# A nanobody against the ribonuclease P protein, substitution by substitution

Our starting design was a nanobody, a single antibody domain with the binding loops CDR1, CDR2 and CDR3, and it had no well-defined position on its target. That target was the ribonuclease P protein component from the Bacteroidota/Chlorobiota group. Every structure and binding effect here was predicted by computer, not measured.

Target sequence: MNITPITGFGVFRSVLQNGIRTTVGPVGLTVCIAPGPTDSIRIGVGIGKRFARRATARSRMRRLLRESVRMLLPVYEEVLLKIRVDAIVILWKSNLNRAADIRLQDVFPCVKAAFDVSMQRLSRHADPQNV

Starting nanobody: QVQLVESGGGLVQAGGSLTLSCVASGRLFLIYNMGWFRQAPGKEREFVAAIRSTFGTTNYADSVKGRFTISRDDAKNTVYLQMNSLKPEETAVYYCAAAQKPRLSRSPESYDYWGQGTQVTVSS

A model of the two together, with the target as the first chain:
């Protein structure tokens, strides 16, 4: 499975507008499904300015989200390929203004919970996905 | 590095029940598939049960299916083995194991980390 970042705002916005969204706690997870088999997936992460006014806080959250996703993707590789997910956007949706020291151990379980719910929902809908 | 510590072994009469626990070190327990293996004296280590890091997927050796239940509590970094209707031939050292691979495996070679084991003795 080939993993590349979403680098354009247009693609990022398109995923958010057209994808299937799952929200679990502070995490919004949006996935797009390809019409045919795919061996690549595009990953975007974000946090809105309303949740973290300082650019350094937003950069830190994006880094924690990317690290969480990189560790989690191998766990879900089989189901991602079966469903044909070709893009994922992960948004952090809780207020971090004055959150002093958010760490990977605070972020990772939330991202995993969102992945679990999203993939389980999509797997049930797609199983036995022929019709 | 991951450390695994088993507990809950002991002496139990045939037909009895016992719950094993395995506590994993580290906050990334969530990505590991967890397994239980056992080894009787003079025998090779044999697969008992495994549970996937996600979706609650489990796999059991045929000899224990319906009597043993594997579960995990991700908040406590702990995997459990509930053993019911125990038989004397299930006397063994029980080992907890962890694997980073996405698929469940019955092969000991697929597991990257191992505990030191806990003795279970089933008397007739």
């Amino acid at each position: 499975m080939n993993i590349t970042p979403i680098t354009g705002f247009g693609v990022f916005r398109s995923v958010l507008q057209n994808g299937i969204r799952t929200t679990v706690g502070p995490v919004g997870l949006t996935v797009c499904i390809a019409p045919g088999p795919t061996d690549s997936i595009r990953i975007g992460v974000g946090i809105g300015k309303r949740f973290a006014r300082r650019a350094t806080a937003r950069s830190r959250m994006r880094r924690l989200l990317r690290e969480s996703v990189r560790m989690l993707l191998p766990v879900y590789e089989e189901v991602l390929l079966k469903i044909r997910v070709d893009a994922i956007v992960i948004l952090w949706k809780s207020n971090l203004n004055r959150a002093a020291d958010i760490r990977l151990q605070d972020v990772f379980p939330c991202v995993k919970a969102a992945f679990d719910v999203s993939m389980q929902r999509l797997s049930r809908h797609a199983d036995p996905q022929n019709v | 590095q991951v450390q695994l510590v088993e507990s809950g072994g002991g002496l139990v009469q045939a037909g009895g029940s016992l719950t094993l626990s395995c506590v994993a070190s580290g906050r990334l327990f969530l990505i590991y598939n967890m397994g239980w293996f056992r080894q009787a004296p003079g025998k090779e280590r044999e697969f008992v049960a495994a549970i996937r890091s996600t979706f609650g997927t489990t796999n059991y050796a045929d000899s224990v299916k319906g009597r043993f239940t594997i579960s995990r509590d991700d908040a406590k970094n702990t995997v459990y083995l509930q053993m019911n209707s125990l038989k004397p031939e299930e006397t063994a050292v029980y080992y907890c194991a962890a694997a980073q691979k996405p698929r469940l495996s019955r092969s000991p070679e697929s597991y990257d980390y191992w505990g030191q084991g806990t003795q279970v003795t089933v008397s007739s």

Residues are numbered sequentially along each chain, without an antibody numbering scheme. A script chose the substitutions, always in the nanobody, and each variant was compared with the parent sequence, meaning the best design up to that point.

## 1. L30→P + P102→A

Upon L30→P + P102→A, the complex was predicted to form less readily. Proline, which restricts the backbone, entered CDR1 and left CDR3. Neither design docked reliably, so contacts could not explain the decline, and we kept the starting sequence.

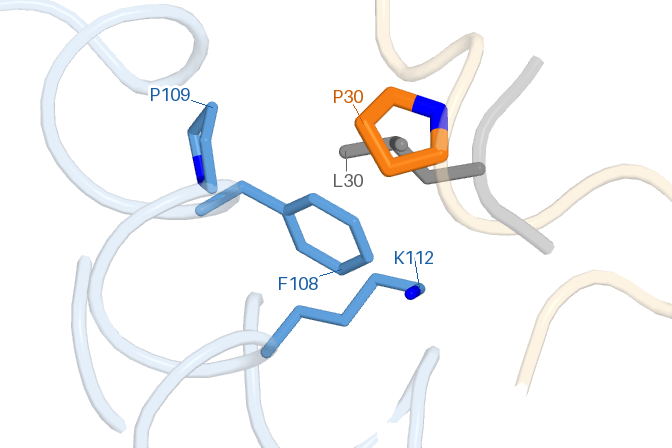
L30→P near target F108, P109 and K112, with the old side chain gray, the new one orange and target residues blue, as in all the close-ups. Only one of the repeated predictions is pictured each time, with dashes for its possible hydrogen bonds; only those that persist from model to model count as bonds in the text.

## 2. R27→H + I31→F

The R27→H + I31→F variant was a worse predicted binder than the parent sequence. CDR1 gave up a dependable positive charge and traded a branched side chain for an aromatic one. Its placement remained uncertain, and neither substitution could be blamed individually.

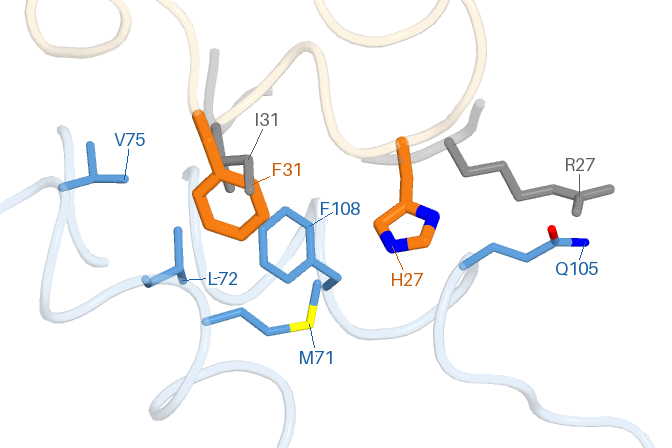
R27→H + I31→F with target M71, L72, V75, Q105 and F108.

## 3. L30→V

Next came L30→V, and the result was a looser binder in the prediction. Valine kept this CDR1 position hydrophobic while shortening its reach, but there was no trustworthy complex to show whether reach mattered. Leucine stayed.

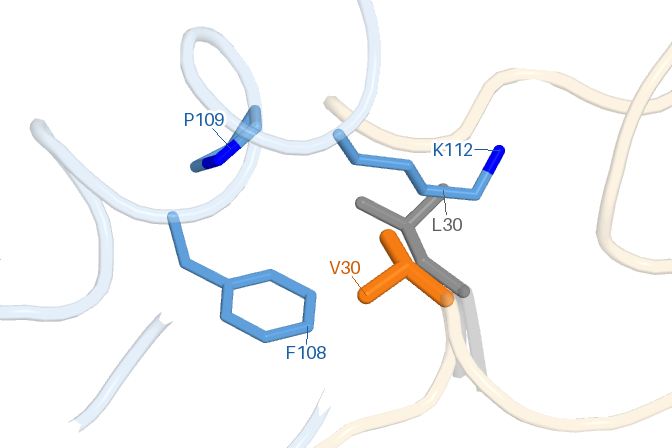
L30→V with target F108, P109 and K112.

## 4. T54→K

Following T54→K, predicted binding was reduced. A small hydroxyl-bearing residue in CDR2 became long and positively charged. The nanobody still found no settled position, leaving the cause unclear and the parent sequence unchanged.

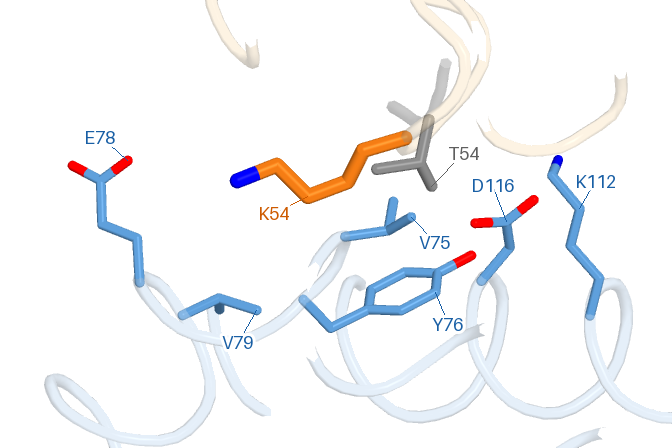
T54→K with target V75, Y76, E78, V79, K112 and D116.

## 5. P102→F

As a result of P102→F, predicted affinity was gained, and this variant became the parent sequence. A defined complex now appeared. In CDR3, F102 made a backbone-to-backbone hydrogen bond with target V75 and lay against target Y76, V79, D116, M119 and Q120.

These residues belong to the target's helices and offer considerable nonpolar surface. A broad, rigid ring plausibly anchored the loop there, which the compact proline could not do.

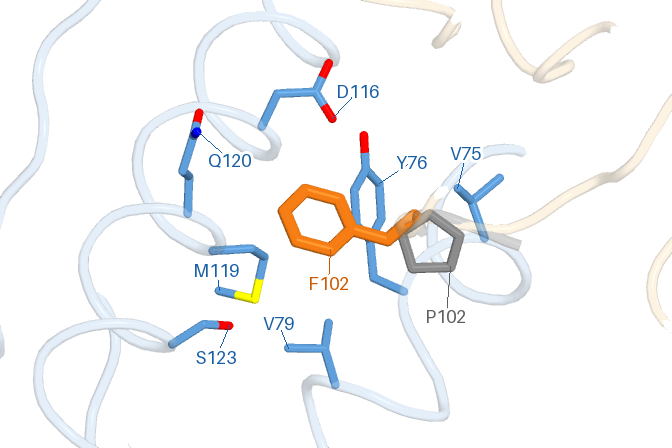
P102→F, with the old binder laid onto the new pose, beside target V75, Y76, V79, D116, M119 and Q120.

## 6. L28→Y + T54→Y + F102→M

Swapping in L28→Y + T54→Y + F102→M left a far weaker predicted binder, which was discarded. In the parent sequence, L28 in CDR1 had rested against target M71 and F108, and T54 had hydrogen-bonded to target K112 and D116. The variant enlarged both and replaced the F102 ring with a flexible chain. The defined complex disappeared, although any of these changes could have been responsible.

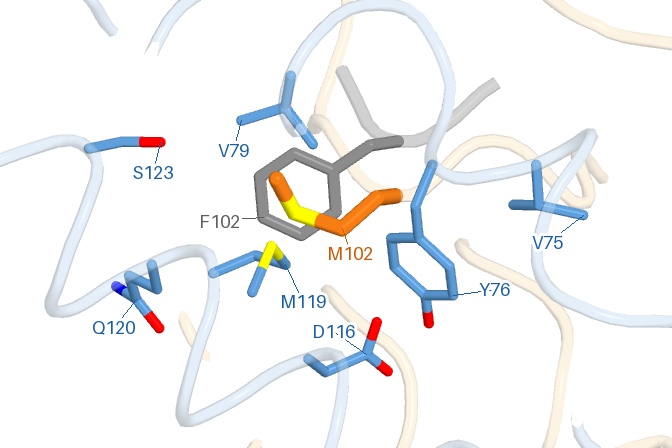
F102→M with target V75, Y76, V79, D116, M119 and Q120.

## 7. Q100→V

Upon Q100→V, the complex was predicted to form about as readily as before. Both side chains at this CDR3 position touched target V75, and binder R52 picked up a hydrogen bond to target Q120. Valine was a reasonable match for a nonpolar neighbor, but brought no clear advantage, so glutamine stayed.

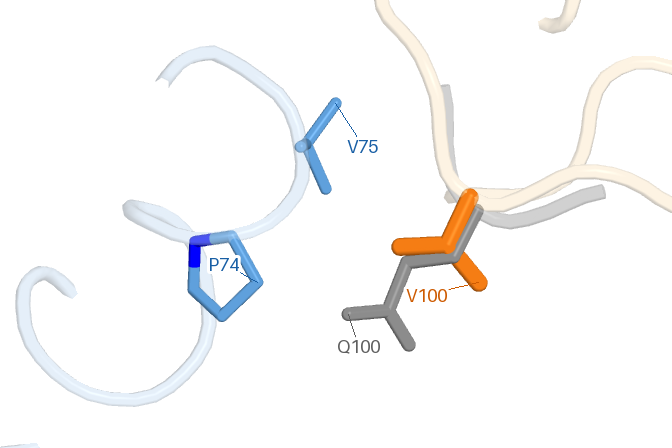
Q100→V with target P74 and V75.

## 8. F102→L

The F102→L variant was a much worse predicted binder than the parent sequence. The nanobody no longer docked reliably, so the contacts around target V75, Y76 and M119 could not be recovered. Leucine is hydrophobic and, unlike proline, has a backbone NH, yet that was insufficient. The size and flat shape of phenylalanine probably mattered, and we kept it.

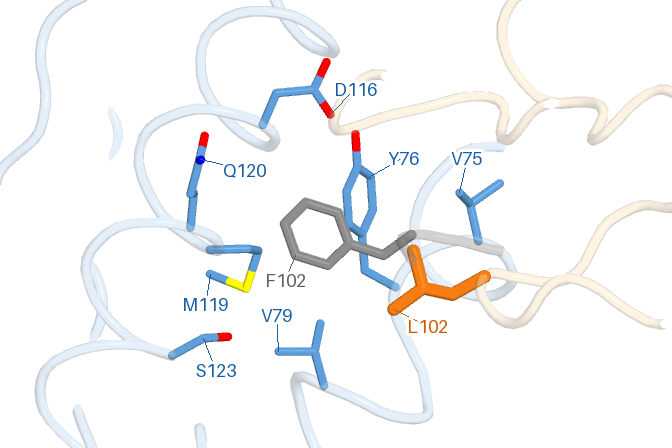
F102→L with target V75, Y76, V79, D116, M119 and Q120.

## 9. S53→H + T54→F

We then evaluated S53→H + T54→F in CDR2, which gave a tighter predicted binder and a new parent sequence. Serine had hydrogen-bonded to target K112. Histidine did so too, while adding a backbone hydrogen bond and nestling against that lysine. F54 gave up threonine's hydrogen bonds to target K112 and D116 but still leaned on D116.

Elsewhere, binder R52 gained a hydrogen bond to target Q120, while binder L30 left target P109 and binder F102 left target D116. The fuller grip on K112 may have helped, but the substitutions were not tested separately.

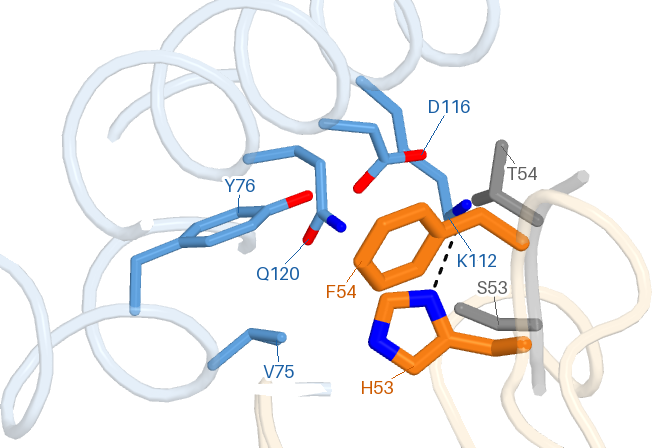
S53→H + T54→F with target V75, Y76, K112, D116 and Q120.

## 10. K101→R

Following K101→R, predicted binding was essentially unaltered. Lysine and arginine each formed a salt bridge from CDR3 to target E78, suggesting that either positive group could serve. Lysine was retained.

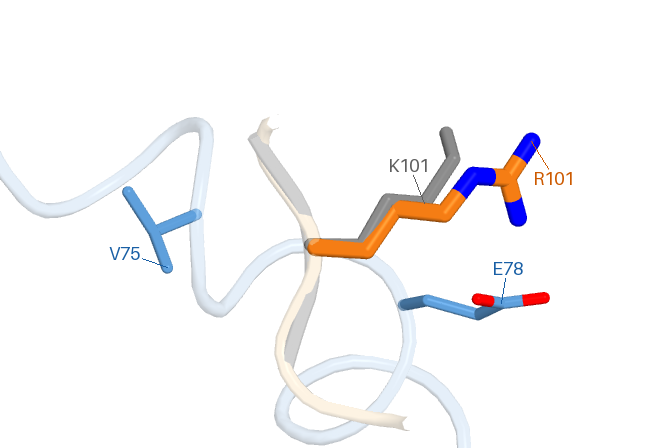
K101→R with target V75 and E78.

## 11. R52→H + F54→E + F55→W

As a result of R52→H + F54→E + F55→W, much predicted affinity was lost, and the variant was dropped. Previously, R52 had hydrogen-bonded to target Q120 and the backbone of target V131, F54 had touched target D116, and F55 had covered target D116, V117 and Q120. Afterward there was no dependable binding position. Glutamate may have been repelled by D116, or tryptophan may have been too bulky, but the causes could not be separated.

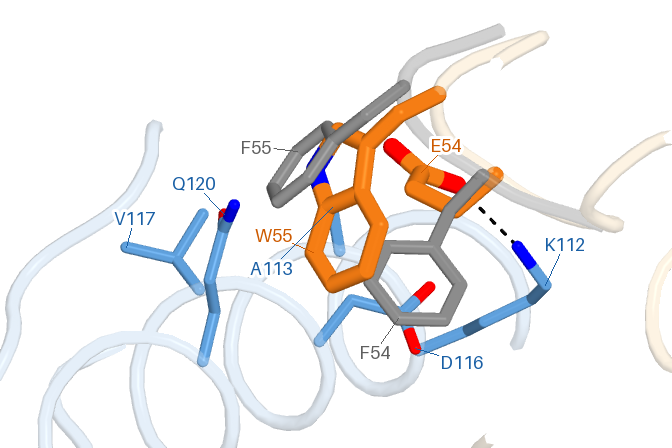
F54→E + F55→W with target K112, A113, D116, V117 and Q120.

## 12. R52→G

Swapping in R52→G left a far stronger predicted binder, which became the parent sequence. Arginine's hydrogen bonds to target Q120 and V131 vanished, and glycine made no lasting contact of its own.

The nanobody shifted, however. Its L30 reached target P109, its H53 met target Y76, and its F54 reached target M119. In exchange, binder L30 left target K112, binder Q100 drew back from target V75, and binder K101 lost its salt bridge to target E78. Removing a long side chain perhaps let this F54-bearing loop settle more comfortably.

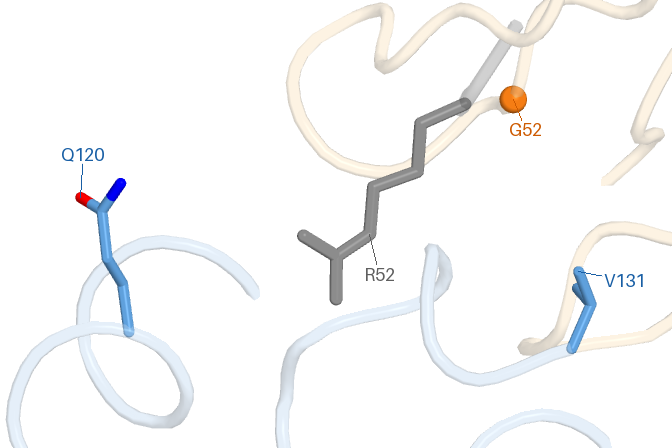
R52→G with target Q120 and V131.

## 13. F54→I + F55→Y

Upon F54→I + F55→Y, the complex was predicted to form far less readily, so both phenylalanines stayed. F54 had spread across target D116, M119, Q120, A126 and P128, whereas isoleucine touched only D116. Y55 kept target Q120 but lost D116 and V117.

Binder H53 also left target Y76, and binder R103 lost a salt bridge to target E78. Added contacts with target V75, K112 and M119 evidently did not compensate. Tyrosine's hydroxyl may have fitted poorly near V117, though it was not tested alone.

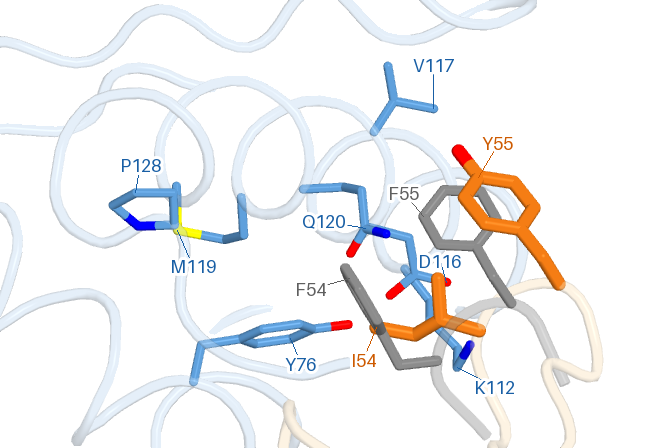
F54→I + F55→Y with target Y76, K112, D116, V117, M119, Q120 and P128.

## 14. F54→T

The F54→T variant was a worse predicted binder than the parent sequence and was set aside. Threonine hydrogen-bonded to target D116 but lacked the ring's wider reach. The nanobody shifted, regaining contacts with target K112 and V75 and the salt bridge from its K101 to target E78, while releasing target P109 and Y76. With glycine at binder position 52, this trade appeared unfavorable.

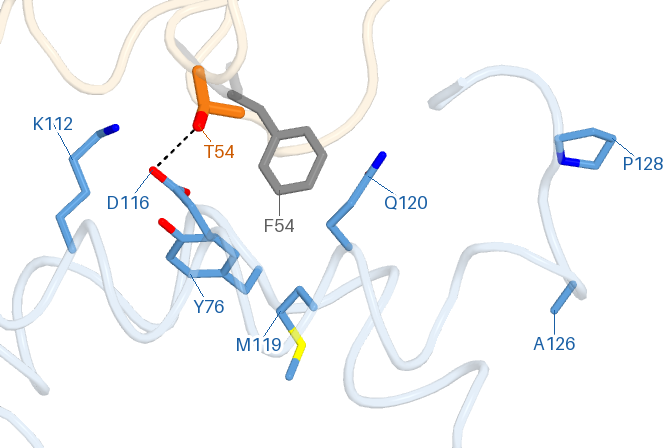
F54→T with target Y76, K112, D116, M119, Q120, A126 and P128.

## 15. F54→S

With F54→S, the resulting binder was predicted to be about as tight as the parent sequence, which we kept. Serine also hydrogen-bonded to target D116 and surrendered the ring's wider contacts. Binder L30, Q100 and F102 gained contacts with target K112, V75 and D116, respectively, while binder H53 left target Y76 and binder R103 lost its bridge to target E78.

The ring was therefore dispensable, and its loss alone could not account for the threonine result. Threonine's extra methyl group may have mattered, but the contacts did not settle this.

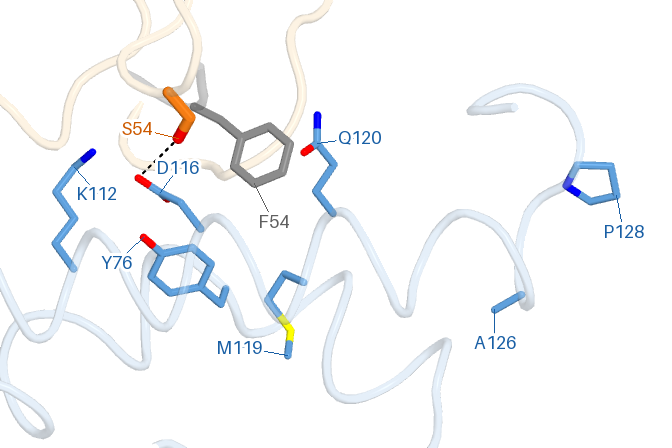
F54→S with target Y76, K112, D116, M119, Q120, A126 and P128.

## 16. G52→R + F54→T + Q100→V

Following G52→R + F54→T + Q100→V, predicted binding was enhanced, giving a new parent sequence. R52 again hydrogen-bonded to target Q120, and T54 traded broad contact for a hydrogen bond to target D116. V100 sat against target P74 and V75, where glutamine had only grazed V75.

Binder L30 moved from target P109 to K112, binder H53 moved from target Y76 to V75, and binder K101 replaced R103 as the partner of target E78.

In earlier variants, Q100→V had been neutral, F54→T had been unfavorable, and removing R52 had helped greatly. Their effects thus seemed to depend on the surrounding sequence. Arginine might, for instance, fit better beside threonine than beside phenylalanine, but no single substitution could take the credit.

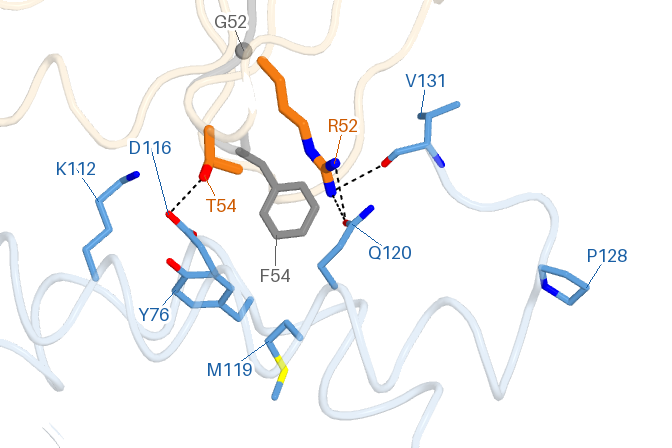
G52→R + F54→T with target Y76, K112, D116, M119, Q120, P128 and V131.

## 17. F55→L + R103→Y + L104→F

As a result of F55→L + R103→Y + L104→F, predicted affinity fell sharply, and the parent sequence stood. F55 had covered target D116, V117 and Q120. In CDR3, R103 had hydrogen-bonded to target N130 while lying near the like-charged target K82, and L104 had just brushed target V131.

The variant had no reliable placement. Any relief of charge repulsion was apparently outweighed, perhaps by losing the F55 ring or by crowding CDR3 with aromatic groups.

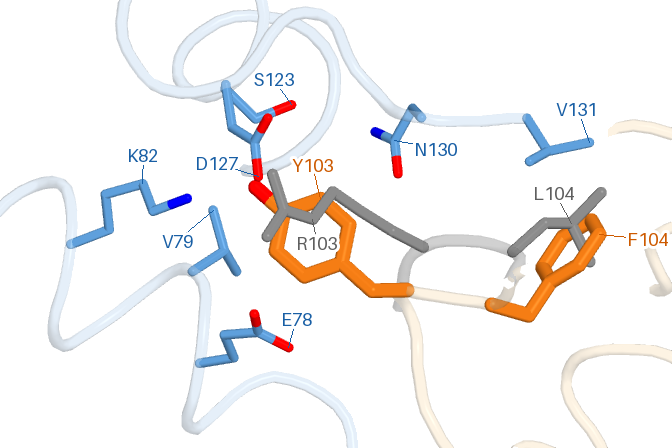
R103→Y + L104→F with target E78, V79, K82, S123, D127, N130 and V131.

## What the predictions favored

The best design overall was variant 16, which had a confidently modelled interface and was a far better predicted binder than the start. Because positions 52 and 54 had reverted, its net changes were S53→H + Q100→V + P102→F.

Final nanobody: QVQLVESGGGLVQAGGSLTLSCVASGRLFLIYNMGWFRQAPGKEREFVAAIRHTFGTTNYADSVKGRFTISRDDAKNTVYLQMNSLKPEETAVYYCAAAVKFRLSRSPESYDYWGQGTQVTVSS

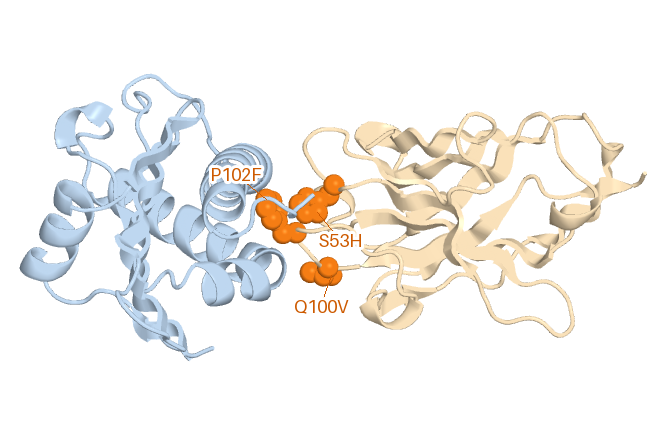
The whole final complex, with the target pale blue, the binder pale orange and the side chains that differ from the start as orange spheres.

Above all, the predictions favored phenylalanine at binder position 102, set among target V75, Y76, V79 and M119. Nonpolar side chains extended that contact, with binder L28 and I31 around target F108, binder V100 at target P74 and V75, and binder F55 across target D116, V117 and Q120.

The target's polar groups were met by complementary partners: binder H53 at target K112, binder T54 at target D116, binder R52 at target Q120, and lysine or arginine at binder position 101 for target E78. Positions 52 and 54 were best chosen together, since glycine with phenylalanine or serine also did well.

The predictions argued against replacing the F102 ring with an aliphatic chain. They also suggested caution at binder F55, since every variant that altered it fared far worse, although always alongside other substitutions.